User: How does this nanobody sit on its target, the ribosomal protein bS18-alanine N-acetyltransferase from Comamonadaceae?

Target: MTEELLDSILTIENVAFTHPWSRGNFADALRSGYHAQVLLDGDTVLGYFVAMQILDEVHLLNLTVSPLHQGQGLARTLLGALCDWSRHTAHAQWLWLEVRESNQRARRLYEHYGFAQVGSRKKYYPVHHGERETAILMSMSLWP

Starting nanobody: EVQLVESGGGLVQAGGSLRLSCVASGIDVSKAFLAWYRQPPGNERDWVATIFRDRLWYADSVKGRFTVSRDNAKNTLYLQMNSLEPEDTATYYCWDVASNIWGQGTLVTVSS

Backbone model:
């Protein structure tokens, strides 16, 4: 993930989410040395992820597939790349993520991939009209 | 050869207390990533509580009433359940995240 790709990434991010990451959030992730990968078809961004490592834990902070290319297994492809990096480059033991309680599609995807709920954060995510939504904390072992 | 054995379930009246035990072998409870789940009759398993290192999480429905603790000498995880309600009726499972091994479960029935 490079500064040159940020315009394309932000175009996807702003369409894919009600509460998207800002350019500043992506720039801060790059400056902080977080791990980020972009899935490309030629010059076209299909999806991306951003993760950080703390000791033996890798935290998935953002995983996004372009709305134009959903339904093609690209989220699983991105998760595969994250797991491969986490196991073999980061040498981590644990993957962590947080997901909106209402996001059943993502929760089911993560469950089928090997994650399970291990916690929650009440009223963590903003929603419209002043309400907040619970975040579901999920984890999986990288080394069974 | 991770094994988890739950015990301590039974019949209790609403407002009562019960302590569940999960005796582990093949893992060190003091360092393990462990969770309690429950399955109400006719329903899916629901997450209850998790312990990982110095971090603890509780489901909103049990927060303030349930407490997770460990006895490292006995290699045992506990779930202390206070102020029990009929909706706490379920089979309770201990789960080791690393090995993906579940115990057999212990039935808790809370009568009104």
């Amino acid at each position: 993930m490079t500064e040159e790709l940020l315009d394309s990434i932000l175009t996807i991010e702003n369409v894919a989410f009600t509460h998207p990451w800002s350019r500043g959030n992506f720039a801060d992730a790059l400056r902080s040395g977080y791990h980020a990968q972009v899935l490309l078809d030629g010059d076209t961004v299909l999806g991306y992820f951003v993760a950080m490592q703390i000791l033996d834990e890798v935290h998935l902070l953002n995983l996004t597939v372009s709305p134009l290319h959903q339904g093609q297994g690209l989220a699983r492809t991105l998760l595969g790349a994250l797991c491969d990096w986490s196991r073999h480059t980061a040498h981590a033991q644990w993957l962590w993520l947080e997901v909106r309680e209402s996001n059943q599609r993502a929760r089911r995807l993560y469950e089928h991939y090997g994650f399970a709920q291990v916690g929650s954060r009440k009223k963590y995510y903003p929603v419209h009209h002043g309400e907040r939504e619970t975040a579901i904390l999920m984890s999986m072992s990288l080394w069974p | 050869e991770v094994q988890l054995v739950e015990s301590g379930g039974g019949l209790v009246q609403a407002g009562g207390s019960l302590r569940l035990s999960c005796v582990a072998s093949g893992i060190d409870v003091s360092k393990a990533f462990l969770a309690w789940y429950r399955q109400p009759p006719g329903n899916e398993r629901d997450w209850v509580a998790t312990i990982f290192r110095d971090r603890l999480w509780y489901a909103d429905s049990v927060k303030g009433r349930f407490t997770v603790s460990r006895d490292n000498a006995k290699n045992t995880l506990y779930l202390q359940m206070n102020s029990l309600e009929p909706e706490d009726t379920a089979t309770y499972y201990c789960w080791d995240v690393a090995s993906n091994i579940w115990g057999q479960g212990t039935l808790v029935t809370v009568s009104s």

Reply: It covers a patch made mostly of strands. With sequential numbering along each chain, binder Phe33, Phe52 and Trp57 pack over a hydrophobic surface including target Trp94, Trp96 and Val118. Binder Tyr37, Trp47 and Thr50 hydrogen-bond to the target backbone at Gln117 and Val118, while Arg53 and Arg55 pair with target carboxylates. All structures and outcomes here are computed predictions, untested by experiment.

User: The first candidate is Phe33Met/Trp95Lys/Ala98Gly. Phe33 touches target Trp94, Trp96, Val118 and Ser139; Trp95 touches Ala116, and Ala98 touches Trp94. What happens?

Reply: The modelled interaction gets much stronger, making this the current lead. Met33 keeps all four partners, Lys95 and Gly98 only graze the target, and binder Val97 moves from Trp94 to Val118. Less bulk may improve the fit, though no single substitution can be credited.

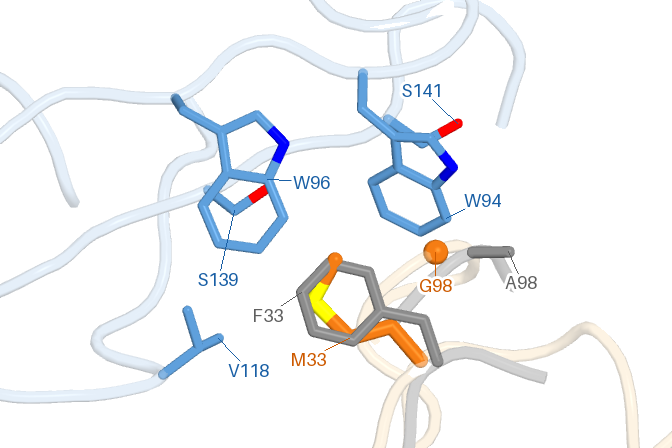
Phe33Met and Ala98Gly near target Trp94, Trp96 and Val118, with old side chains gray, new ones orange and target residues blue. Throughout, dashed lines are the polar contacts of just the one model drawn; the text goes by what most predictions agree on, which may be fewer bonds.

User: What about Phe52Tyr/Gly98Asp? Phe52 rests on both target tryptophans, and Gly98 skims Trp94, Ser141 and Pro144.

Reply: The predicted interaction is far weaker, with no reliable pose. A carboxylate beside Trp94 may be costly, but the added hydroxyl could also contribute.

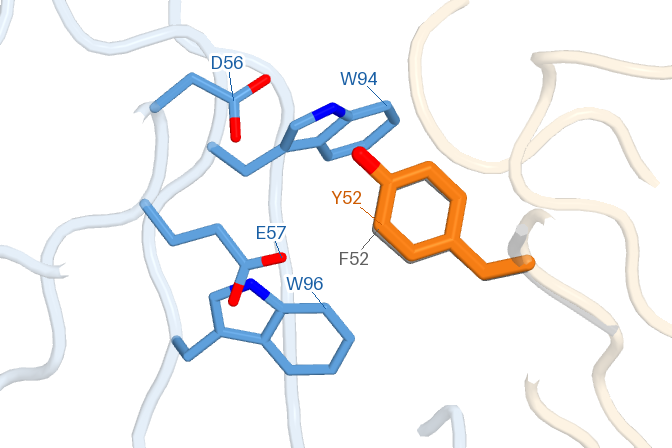
Phe52Tyr overlaid near target Trp94 and Trp96.

User: Met33Ile/Phe52Asn/Trp57Tyr changes two residues covering the tryptophans, plus Trp57, which contacts target Trp96, Gly119 and Leu137. The result?

Reply: It weakens the modelled interaction greatly. The pose shifts: Ile33 only brushes Gly114 and Ala116, Asn52 retains Trp94, and Tyr57 meets Trp96 and Val118. Backbone hydrogen bonds rearrange too, suggesting that the original hydrophobic group holds the binder in register.

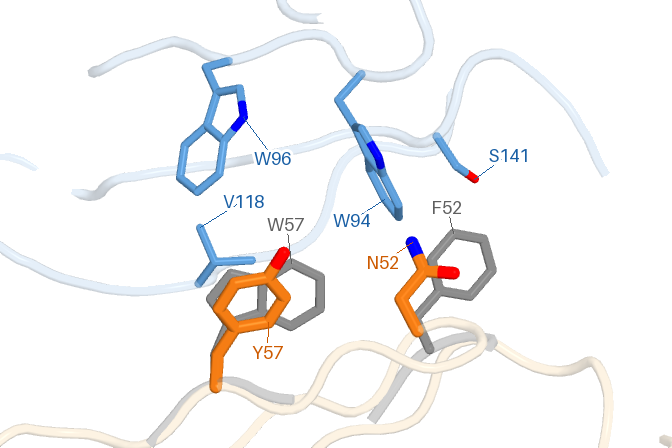
Trp57Tyr and Phe52Asn near target Trp94, Trp96 and Val118, with the old binder overlaid.

User: And Met33Tyr/Gly98Tyr, at two positions bordering target Trp94?

Reply: The modelled interaction becomes far weaker, and no dependable pose emerges. Two added rings may overcrowd this area.

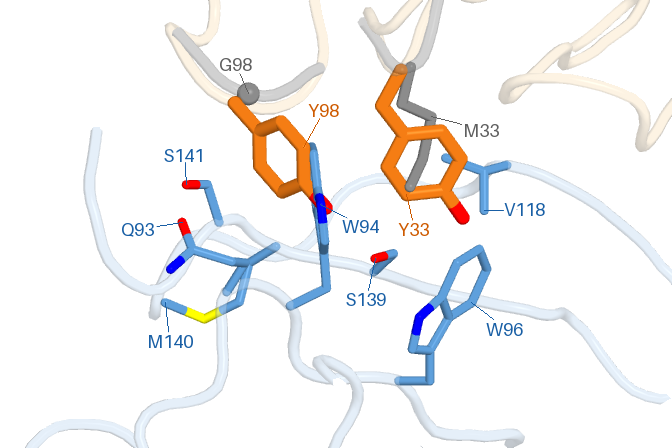
Met33Tyr and Gly98Tyr overlaid near target Trp94, Trp96 and Ser141.

User: Take Thr50Val/Arg53Ser/Val97Thr. Thr50 hydrogen-bonds to target Val118, Arg53 pairs with Asp56 and Glu57, and Val97 lies against Val118.

Reply: This is predicted to interact much more weakly, with its placement unresolved. It removes a hydrogen-bonding hydroxyl and a charge while making a hydrophobic contact polar; any of these could matter.

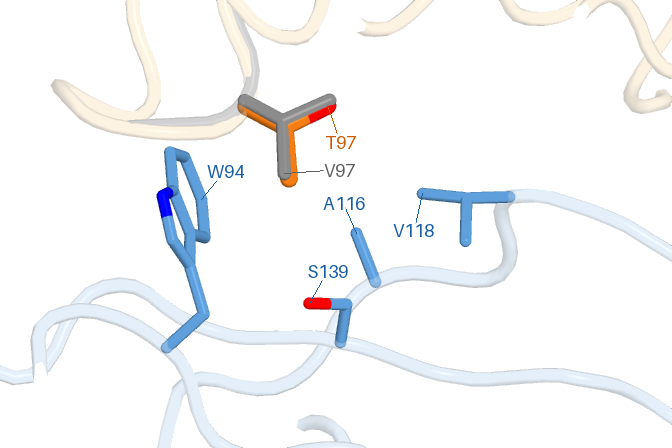
Val97Thr overlaid near target Trp94 and Val118.

User: How does Arg53Tyr/Arg55Lys fare? Both arginines form salt bridges to target Glu57, and Arg53 also to Asp56.

Reply: The computed interaction weakens sharply, leaving no trustworthy pose. Tyrosine lacks the charge and lysine offers fewer hydrogen bonds than arginine, which probably undermines pairing with the acids.

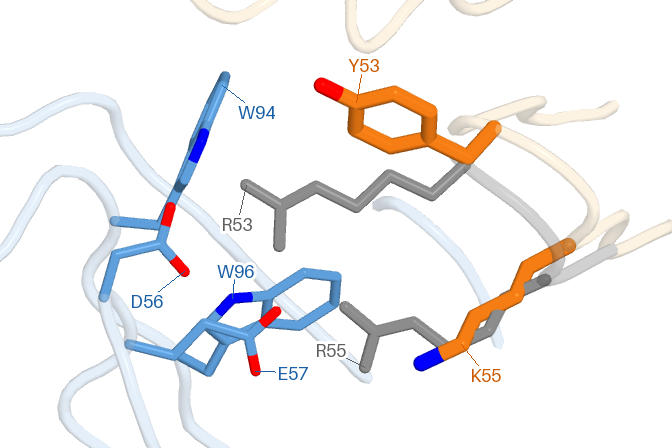
Arg53Tyr and Arg55Lys near target Asp56 and Glu57.

User: And Arg53Lys/Arg55Phe, replacing the same salt-bridging pair?

Reply: Again the modelled interaction is much weaker and the pose uncertain. One lysine, at either position, seems a poor replacement for two arginines.

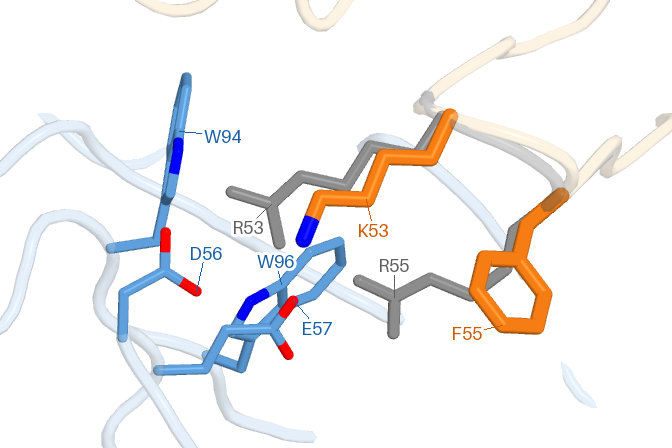
Arg53Lys and Arg55Phe overlaid near target Asp56 and Glu57.

User: Next is Phe52Trp/Val97Leu/Gly98Ser. The old residues touch both target tryptophans, Val118 and, lightly, Trp94, respectively.

Reply: The modelled interaction is essentially unchanged, so the current lead stays. Trp52 adds Glu57, Leu97 and Ser98 reach Trp94, and binder Met33 loses Ser139. These side chains seem to fit, but extra contact brings no net gain.

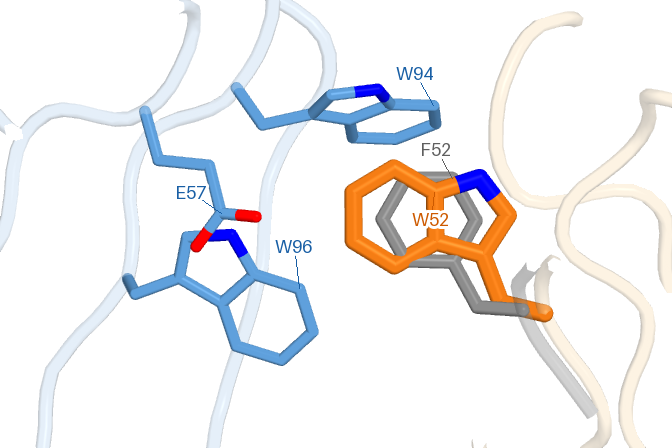
Phe52Trp near target Glu57, Trp94 and Trp96.

User: What of Arg53Lys/Gly98Asp, altering the partner of target Asp56 and Glu57 and the glycine beside Trp94?

Reply: A far weaker interaction is predicted, without a credible pose. Each substitution has appeared in another much weaker candidate, so both are suspect, though neither is isolated.

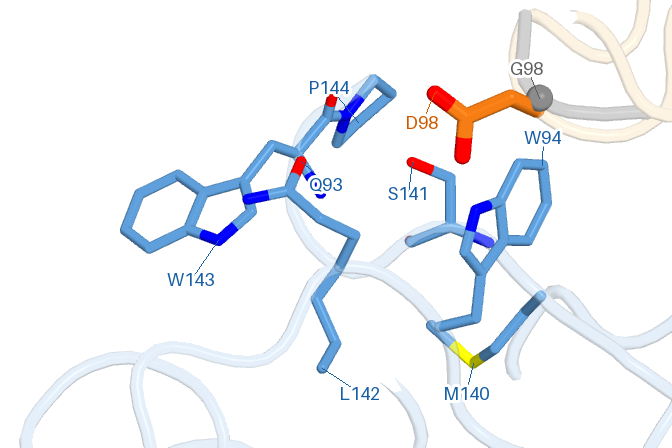
Gly98Asp overlaid near target Trp94, Ser141 and Pro144.

User: Consider Phe52Leu/Val97Ile, where Phe52 covers the target tryptophans and Val97 meets Val118.

Reply: The modelled interaction gets weaker. Ile97 keeps Val118, but Leu52 hardly reaches Trp96 and loses Trp94, while binder Arg53 lets go of Glu57. A broad ring probably covers the tryptophans better.

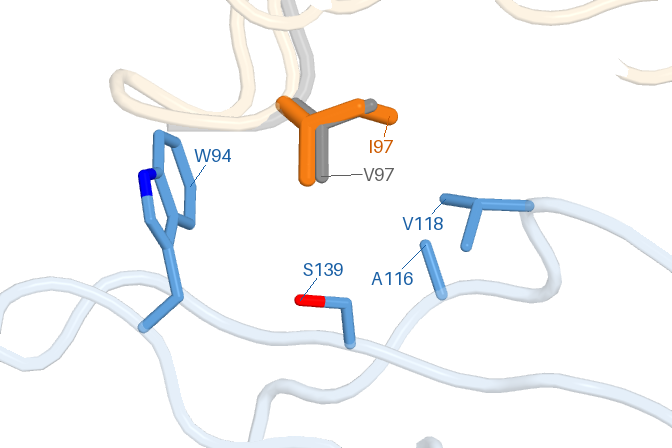
Val97Ile near target Trp94 and Val118.

User: And Phe52Tyr/Arg55Lys, changing that same ring and a salt bridge to target Glu57?

Reply: Here the predicted interaction weakens. Tyr52 lies against Trp94 and hydrogen-bonds to it but loses Trp96. Lys55 finds no lasting partner and Arg53 also releases Glu57, losses that one hydrogen bond apparently cannot repay.

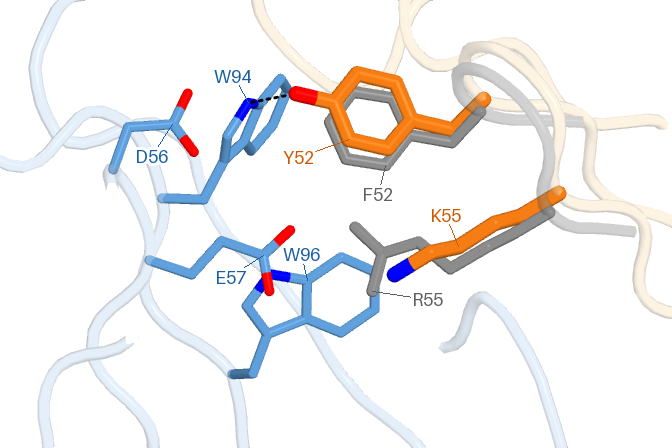
Phe52Tyr and Arg55Lys near target Glu57, Trp94 and Trp96.

User: What about Asp54Ser/Val97Ile? Asp54 has no persistent target contact, and Val97 touches Val118.

Reply: The modelled interaction strengthens, and this becomes the current lead. Ile97 spans Trp94 and Val118, while Ser54 stays free. Better packing may help, as may removing a negative charge between the arginines. Ile97 also appeared in the weaker Leu52 candidate, so it guarantees nothing.

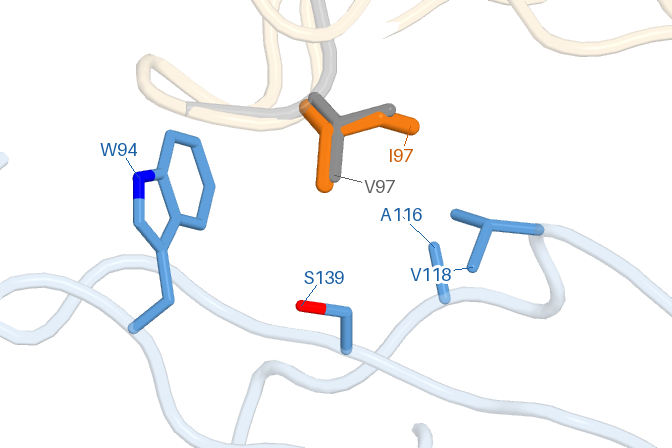
Val97Ile beside target Trp94, Ala116 and Val118.

User: Then Asp28Thr/Lys95Leu? Asp28 makes no stable contact, and Lys95 just grazes target Ala116.

Reply: A stronger modelled interaction makes this the current lead. Thr28 remains free and Leu95 still only grazes Ala116, so the contacts do not explain the gain.

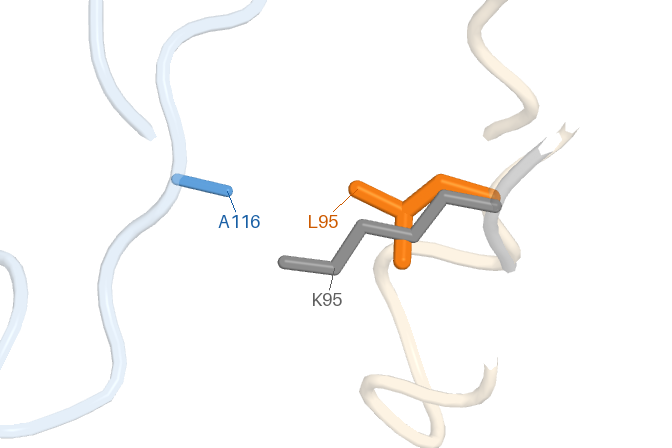
Lys95Leu near target Ala116.

User: How about Met33Ile/Thr50Trp? Met33 sits amid the hydrophobic patch, and Thr50 bonds to the backbone of target Val118.

Reply: The computed interaction is much weaker, with no convincing pose. Tryptophan removes the hydroxyl and may crowd the strand, while branched isoleucine may fit less well than flexible methionine.

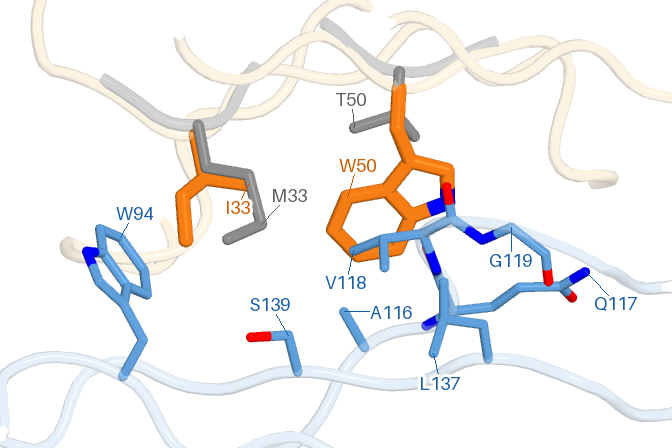
Met33Ile and Thr50Trp overlaid near target Trp94, Gln117 and Val118.

User: Take Arg53Thr/Trp57Phe/Ile97Met. Arg53 pairs with the target acids, Trp57 touches Trp96, Gly119 and Leu137, and Ile97 touches Trp94 and Val118.

Reply: It gives a weaker modelled interaction. Met97 adds Ala116 and Ser139, and the backbone of binder Gly98 hydrogen-bonds to Ser141. However, Thr53 loses both acids, Phe57 loses Trp96, and a salt bridge from binder Asp60 to target Lys122 disappears. The losses presumably outweigh the gains.

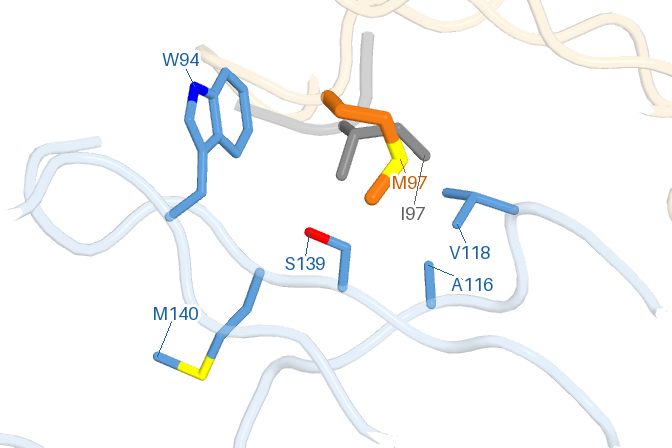
Ile97Met near target Trp94, Ala116, Val118 and Ser139.

User: And Ile97Val/Ser99Arg? Ile97 bridges target Trp94 and Val118, while Ser99 has no regular partner.

Reply: The modelled interaction stays about level, and the current lead stands. Val97 keeps only Val118, Arg99 finds no partner, and Asp60 loses its salt bridge. Isoleucine's extra reach therefore seems dispensable, unless Arg99 compensates.

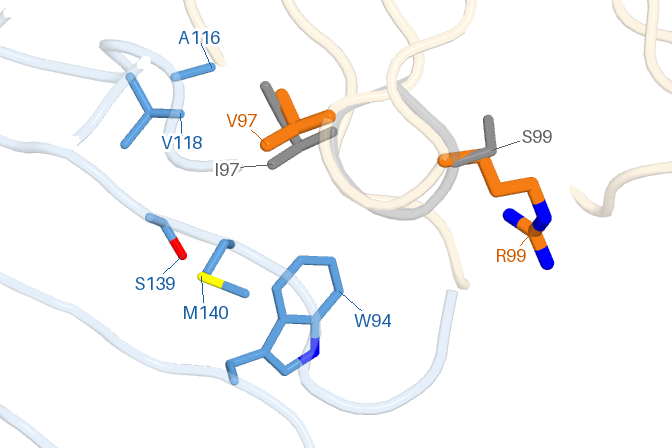
Ile97Val and Ser99Arg, with target Trp94 and Val118 drawn.

User: Which design comes out best overall?

Reply: The one carrying Asp28Thr/Phe33Met/Asp54Ser/Trp95Leu/Val97Ile/Ala98Gly. Its predicted interaction is far stronger than the starting design's, and its interface is modelled with confidence.

Final nanobody: EVQLVESGGGLVQAGGSLRLSCVASGITVSKAMLAWYRQPPGNERDWVATIFRSRLWYADSVKGRFTVSRDNAKNTLYLQMNSLEPEDTATYYCLDIGSNIWGQGTLVTVSS

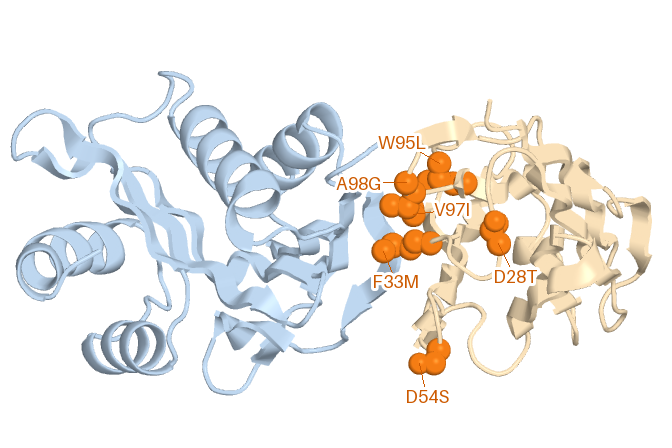
The final complex, with the target pale blue, the binder pale orange and side chains differing from the start as orange spheres.

User: What does this target want from a binder?

Reply: The predictions favor hydrophobic cover for target Trp94, Trp96 and Val118: flexible methionine at binder position 33, phenylalanine or perhaps tryptophan at 52, tryptophan at 57 and an aliphatic residue at 97. They favor keeping Tyr37, Trp47 and Thr50 for backbone hydrogen bonds, Arg53 and Arg55 for the target's acidic pair, and Asp60 beside target Lys122. Position 98 seems best kept small, and leucine suits 95.

They disfavor replacing either arginine, even with lysine, as well as isoleucine or tyrosine at 33, valine or tryptophan at 50, tyrosine or non-aromatic residues at 52, and aspartate or tyrosine at 98. Every candidate combines substitutions, so these preferences for individual positions remain inferences.